# Fitting a minibinder to the helical face of a DUF4393 protein

The binder covers a mostly helical surface of a DUF4393 domain-containing protein from the Terrabacteria group. Aromatic and aliphatic side chains fill much of this patch, with polar and charged ones alongside.

Target sequence: MENKDKIYEMEINSGGIGGKLRIQNSNNRVLAKIGDVLLDKLNYYRWNNAVNFFDKYEQKKAKRSLIGKETPLPPKFLFEILGNAFMEEEDDVQDLWANLLSNWQFAENRTDIAMVFIEILKNLSKNEIRILSAIHRSSDGNQIRNDKNSYVDGNVVREYLSLSKEEYELAMLNLFRLYCCEGFHQETSAMYFGDIPIQANGGIEKFRITALGYKLLDMIFEKD

Starting binder, 92 residues: SFEQYMAIGDLLFDYHYAKSKEEQRIIANLMDDALNKAKDDTKDPEIKALDKEAIKLINKVINEDLSDDEAKYTVELALKIVFKTMRTIRNQ

Modelled complex:
């Protein structure tokens, strides 16, 4: 391990007021960080992904004739989205992050819950995304949204996506945990624990998209 | 080079997450130094123009009495220029 040059430079620069000035000018810890970043193949890959993300975001603005119409973004949201986009290798998932940024930036009524969408998207695996995409791509998904007696048949979704029972269960339970989906309740028999009625949920075999789930779909998928 | 702009981009992130105004001042001066070095190293006039634009924004952060929000927004604009520069280099 040959870090002696770095250690030696730190020791030389560690004196009193002159040492503070030399530390600031040499900035050994910051310069070492810059050097490590420049030589790190992973960091090159990260920044290349970030450029790809930025291109997608710019293309989405251009497609909607929004170039030059940008409003300031709260820096917190911008840097949170960028940090996740850097870590994302998959082109389709980068596309979801670019949609989130552009759709939120130009939403008619920006809400304070944008961080919720970031947290949900961070926690989706490929199978959750495939399920949500299938629901979104269904042109009749609007009927499910507008009819409270409608549900999604989980076996149809699982078979359409060729998911095993275990894969489907884990993905749907995560979507339930994130409140994107919930069990569908219709005509269930009341069950009791003592005097307390317990109502059986429809579970992952019969489910609905929540209001939060529909708003997520509006935010993470492409608009016309 | 592309690697120079990666380092500048990392400094722009460090500025955003800096815990004190002293750290922000140090990082801003490092960005100015790195941007001027990159500007002097490039022979491409398009990239040199982008560098000058980013340097102008960073000098605004260093020299003007901006609020925290104004400074972070100005750094955001500089980051967008760095993305455009990196894209331009990659496409060559």
């Amino acid at each position: 391990m040959e870090n002696k040059d770095k250690i030696y430079e730190m020791e030389i620069n560690s004196g009193g007021i002159g040492g503070k000035l030399r530390i600031q000018n040499s900035n050994n810890r910051v310069l070492a960080k810059i050097g490590d970043v420049l030589l790190d193949k992973l960091n090159y890959y990260r920044w290349n992904n970030a450029v790809n993300f930025f291109d997608k975001y710019e293309q989405k603005k251009a497609k909607r004739s929004l170039i030059g119409k940008e409003t300031p973004l709260p820096p917190k949201f911008l840097f949170e989205i960028l940090g996740n986009a850097f870590m994302e290798e998959e082109d389709d998932v980068q596309d979801l992050w670019a949609n989130l940024l552009s759709n939120w930036q130009f939403a008619e009524n920006r809400t304070d819950i944008a961080m919720v969408f970031i947290e949900i998207l961070k926690n989706l695996s490929k199978n959750e995304i495939r399920i949500l995409s299938a629901i979104h791509r269904s042109s009749d998904g609007n009927q499910i949204r507008n009819d409270k007696n409608s549900y999604v048949d989980g076996n149809v979704v699982r078979e359409y996506l060729s998911l095993s029972k275990e894969e489907y269960e884990l993905a749907m339970l995560n979507l339930f945990r994130l409140y994107c989906c919930e069990g569908f309740h219709q005509e269930t028999s009341a069950m009791y624990f003592g005097d307390i009625p317990i109502q059986a949920n429809g579970g992952i075999e019969k489910f609905r998209i929540t209001a939060l789930g529909y708003k997520l779909l509006d935010m993470i998928f492409e608009k016309d | 080079s592309f690697e120079q702009y990666m380092a500048i981009g990392d400094l722009l992130f460090d500025y955003h997450y800096a815990k004190s105004k002293e750290e922000q001042r140090i990082i801003a001066n490092l960005m100015d130094d790195a941007l001027n070095k990159a500007k002097d190293d490039t022979k491409d006039p398009e990239i040199k123009a982008l560098d000058k634009e980013a340097i102008k924004l960073i000098n605004k952060v260093i020299n003007e009495d901006l609020s925290d929000d104004e400074a972070k927004y100005t750094v955001e604009l500089a980051l967008k220029i760095v993305f455009k520069t990196m894209r331009t280099i990659r496409n060559q």

Binder helix 1 lays M6, D10 and F13 against the target's W47, while helix 4 runs past the target's L78, F54 and V51. Every structure and outcome here is a computational model's view of the interface, and none comes from a lab.

## Helices 1 and 4 around the target's W47

The predicted change in binding for G9I is a decrease. The glycine, in helix 1, only grazes the target's W47, whereas isoleucine rests against the target's F86. The binder shifts, and its D10 loses hydrogen bonds to the target's N43 and W47. A branched side chain probably needs more room than this spot offers.

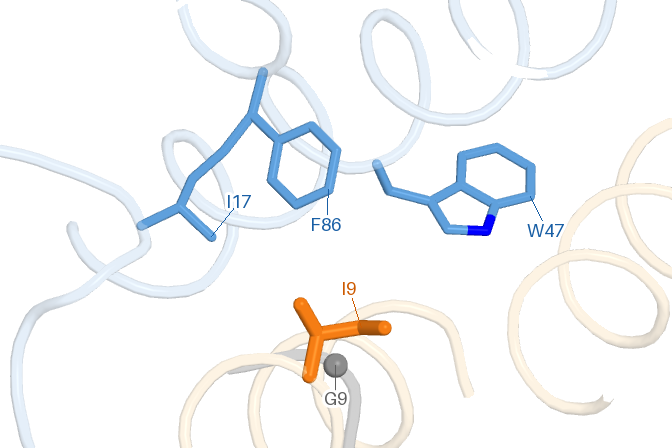
G9I near the target's I17, W47 and F86, with the old side chain gray, the new one orange and target residues blue. Here and below, any dashes link polar atoms that lie close in one sampled model; the text follows the consensus of the predictions, so the two can differ.

The modelled grip of the F83Y mutant loosens relative to the start. On helix 4, phenylalanine nestles among the target's W47, A50, V51, F54 and L82. Tyrosine, in a shifted pose, keeps only F54 of these and reaches the target's E58. Its hydroxyl is presumably costly to bury in so greasy a pocket.

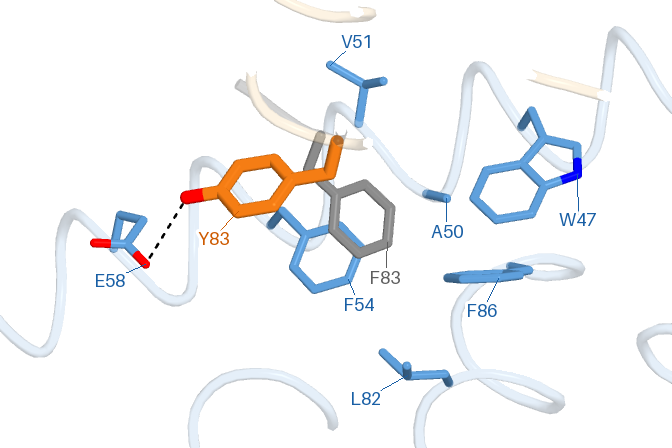
F83Y among the target's W47, A50, V51, F54, E58, L82 and F86.

When F83H is introduced into the starting design, predicted binding is greatly weakened. The model cannot place this mutant reliably, so there are no new contacts to interpret. Histidine's polar ring may suit the pocket poorly, much like tyrosine's hydroxyl. The start remains the best design so far.

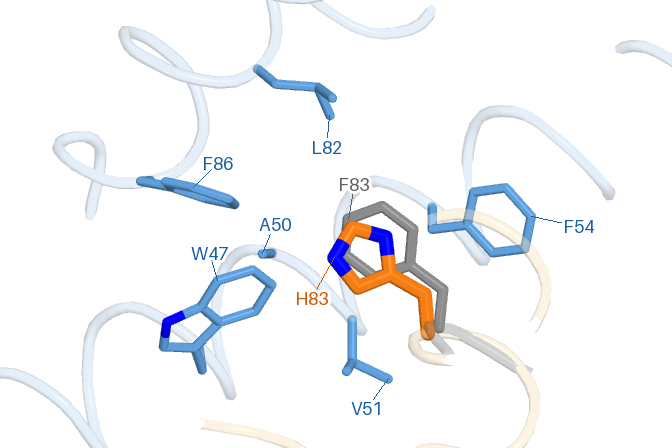
F83H laid onto the earlier design's pose, with the target's W47, A50, V51, F54, L82 and F86.

For K80M, the computed call is far better. Lysine at this helix 4 position leans on the target's F54, and methionine spans both F54 and L78. The binder resettles, bringing its E76 against the target's L73. Methionine likely offers similar reach without putting a charge beside hydrophobic residues. K80M is carried forward.

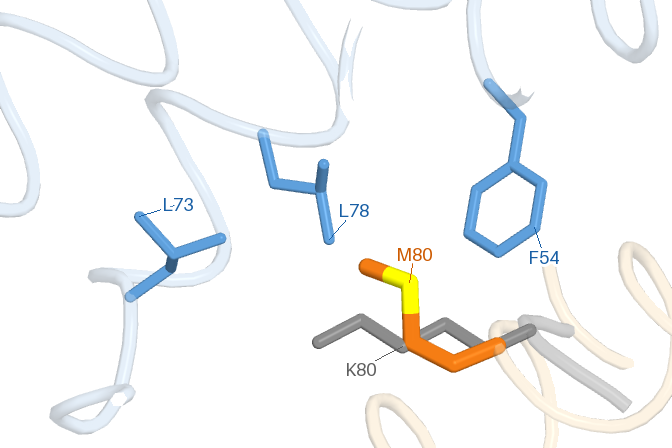
K80M beside the target's F54, L73 and L78.

## Along helix 1

From what the model says, M6A likely has no effect on binding compared with the K80M design. Methionine touches the target's Y44 and W47. Alanine gives up Y44 but stays against W47, to which its backbone makes a hydrogen bond. The binder's D10 also gains a salt bridge to the target's R46, so gains and losses may cancel.

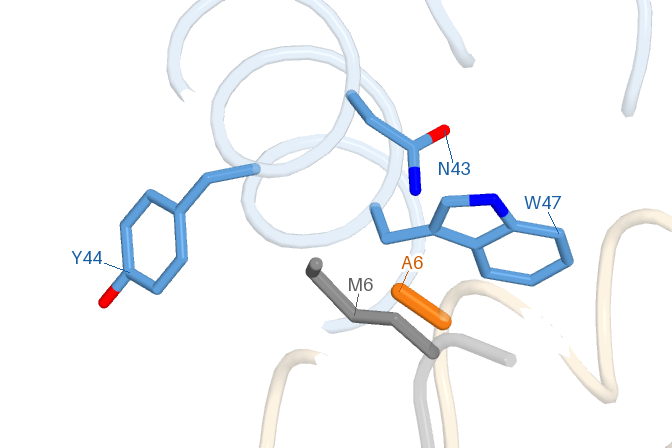
M6A with the target's N43, Y44 and W47.

For E3V, the predicted change in binding is essentially none. Glutamate only brushes the target's Y44, and valine makes no lasting contact. The pose moves, but there seems to be little at this position to lose.

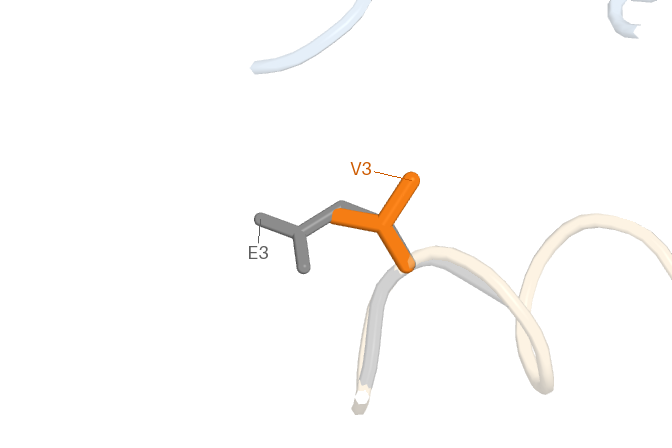
E3V, with the old binder laid onto the new pose and no target residue close enough to draw.

The F13Y mutant's expected grip neither tightens nor loosens. Tyrosine keeps phenylalanine's contacts with the target's F79, L82 and F86, though it lets go of W47. This site apparently accommodates a hydroxyl more easily than binder position 83 does.

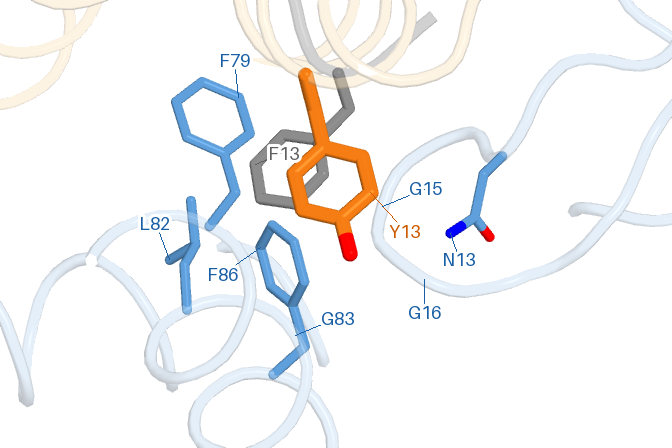
F13Y near the target's F79, L82, G83 and F86, with the old binder laid onto the new pose.

When F2H goes into the best design so far, modelled binding is weakened. Phenylalanine lies against the target's Y44, which histidine hardly reaches. Farther away, the binder's R90 loses its hydrogen bond to the backbone of the target's N48. The larger, less polar ring probably covers Y44 better. None of these helix 1 mutations is kept.

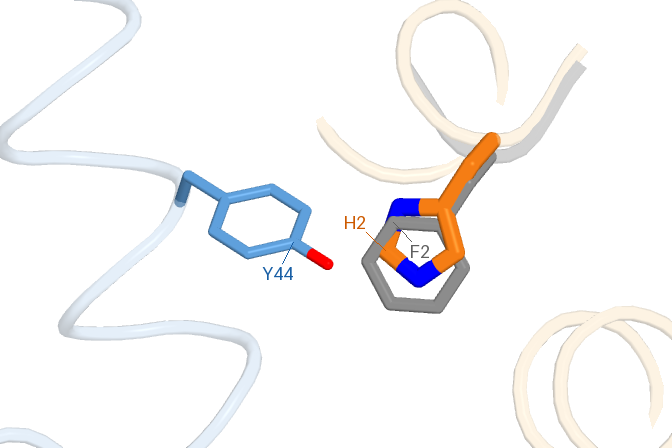
F2H beside the target's Y44, with the old binder laid onto the new pose.

## The pocket beside the target's F54

For F83L, the model's call is better. Leucine retains the target's W47, A50, F54 and L82 as neighbours and drops V51. Nearby, the binder's L79 picks up the target's L82, and the binder's M80 reaches the target's Y57.

Taken with tyrosine and histidine, this suggests that the pocket wants a nonpolar side chain and has no need for a ring. The smaller leucine may also let adjacent helical turns settle against the target. F83L joins K80M.

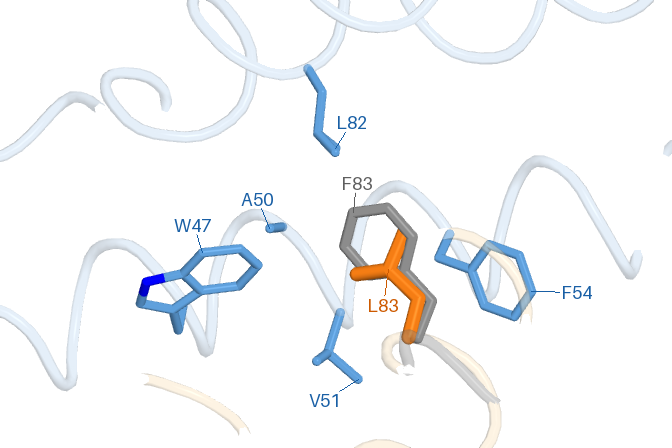
F83L among the target's W47, A50, V51, F54 and L82, with the old binder laid onto the new pose.

## Helix 2 and the patch around the target's F79

Going by the model, I26E likely leaves binding as it is. Neither isoleucine nor glutamate at this helix 2 position stays in touch with the target, which may be why such a sharp change in chemistry passes unnoticed. I26 stays.

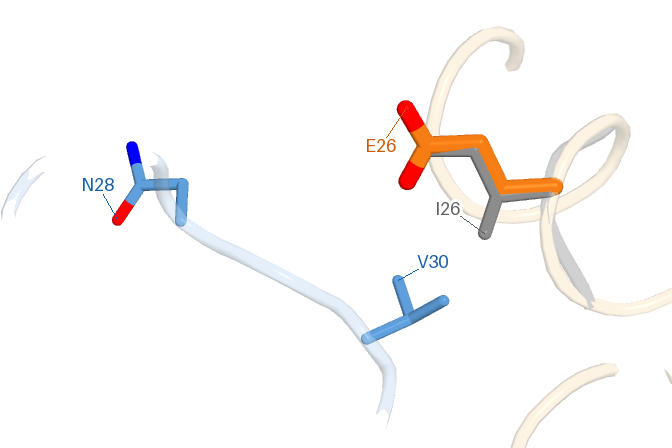
I26E near the target's N28 and V30, with the old binder laid onto the new pose.

For H16A and E76Y together, the predicted change in binding is an increase. On helix 1, histidine touches the target's P75, K76 and F79, while alanine keeps just F79. On helix 4, glutamate lies against the target's L73 and L78, while tyrosine covers L78, F79 and L82.

The pose shifts too. The binder's Y17 meets the target's F79, and the binder's L79 leaves the target's F79 and L82. An aromatic ring plausibly suits this hydrophobic patch better than a carboxylate, and alanine may make room for it. Neither mutation is tested alone, so the credit belongs to the pair, and both are carried forward.

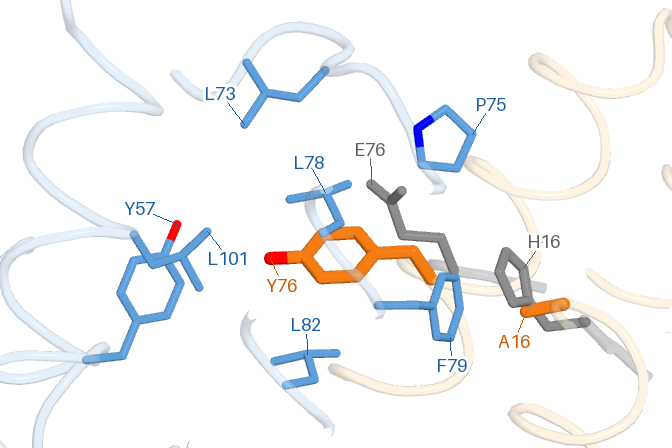
H16A and E76Y with the target's Y57, L73, P75, L78, F79, L82 and L101.

## The flanks of helices 1, 2 and 4

The computed grip of the A7G mutant is about the same as that of the best design so far. Neither residue at this helix 1 position holds a contact with the target. Glycine generally makes a helix less stable, but no penalty is evident here. A7 is retained.

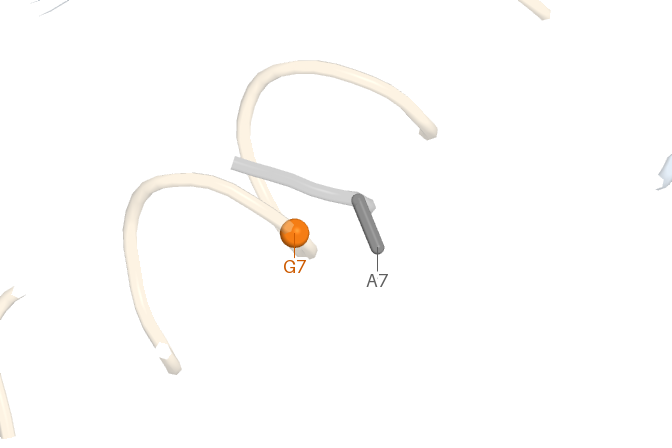
A7G, with no target residue close enough to draw.

When L11H and D33F are introduced together, predicted binding is left essentially unchanged. Binder positions 11, in helix 1, and 33, in helix 2, have no consistent partner on the target before or after. Neither mutation is kept.

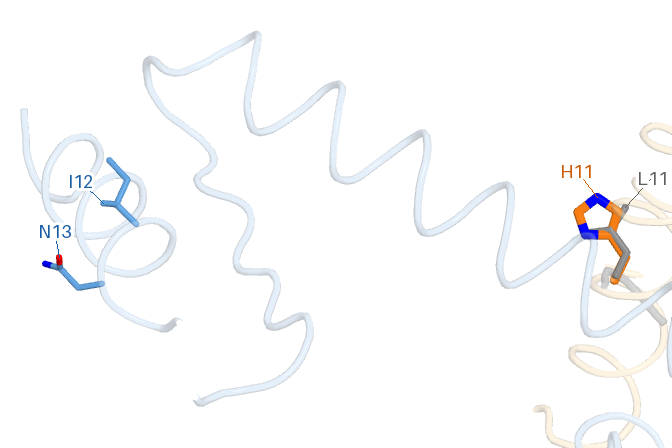
L11H near the target's I12 and N13.

For Y17W with D33Y, the modelled call is no real difference. Tyrosine at binder position 17 rests on the target's F79 and hydrogen bonds to its backbone. Tryptophan loses that bond but touches the target's F79 and E80. In the shifted pose, the binder's Y33 reaches the target's K20, where aspartate had no stable contact. The added packing may simply offset the lost bond, and the pair is left out.

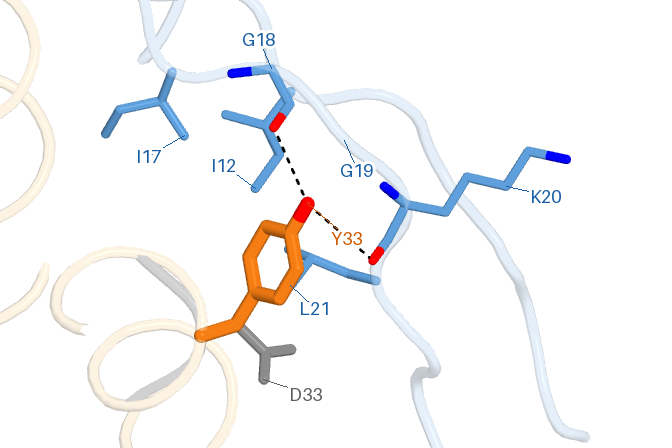
D33Y near the target's I12 and I17 through L21, with the old binder laid onto the new pose.

From what the model says, K84R likely has no effect on binding. Both side chains lie along the target's F54 from helix 4, and arginine adds a salt bridge to the target's E58 as the pose shifts. Salt bridges near solvent often yield little, because both charges are already well served by water, and that may apply here. K84 stays.

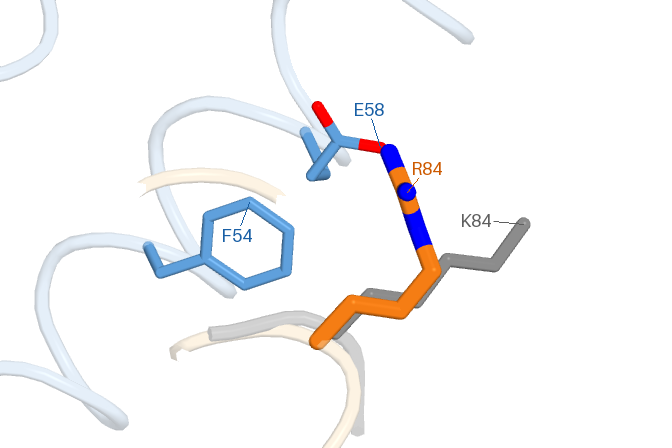
K84R with the target's F54 and E58.

## The whole interface

The best design overall carries H16A, E76Y, K80M and F83L. It is predicted to bind far better than the start, and its interface is modelled with confidence.

Final sequence: SFEQYMAIGDLLFDYAYAKSKEEQRIIANLMDDALNKAKDDTKDPEIKALDKEAIKLINKVINEDLSDDEAKYTVYLALMIVLKTMRTIRNQ

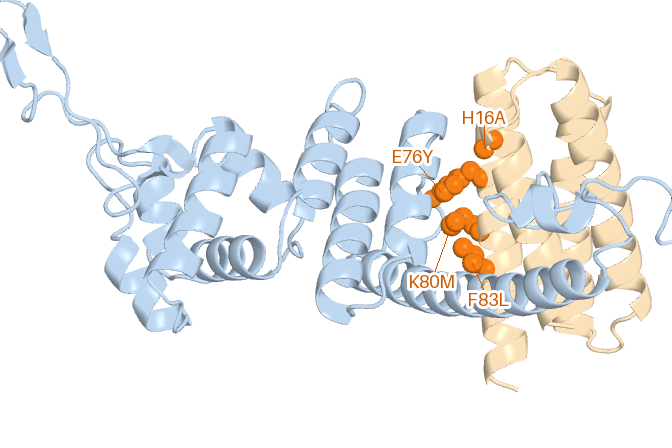
The final complex, with the target pale blue, the binder pale orange and the side chains that differ from the start as orange spheres.

The predictions favor a binder whose helix 4 meets the target's W47, F54, L78, F79 and L82 with uncharged, largely hydrophobic side chains. That means methionine at 80, leucine at 83, and tyrosine at 76 paired with alanine at 16 on helix 1. Elsewhere on helix 1, they favor phenylalanine over histidine at 2 and accept either phenylalanine or tyrosine at 13.

Polar contacts border this core in the model, although no mutant tests them directly. The binder's D10 engages the target's N43, R46 and W47, its R87 pairs with the target's D55, and its R90 hydrogen bonds to the target's N48 and N52.

The substitutions tried at binder positions 3, 6, 7, 11, 17, 26, 33 and 84 make little predicted difference. The choices to avoid, by these predictions, are a bulky branched residue at 9, a lysine at 80 and a polar ring at 83.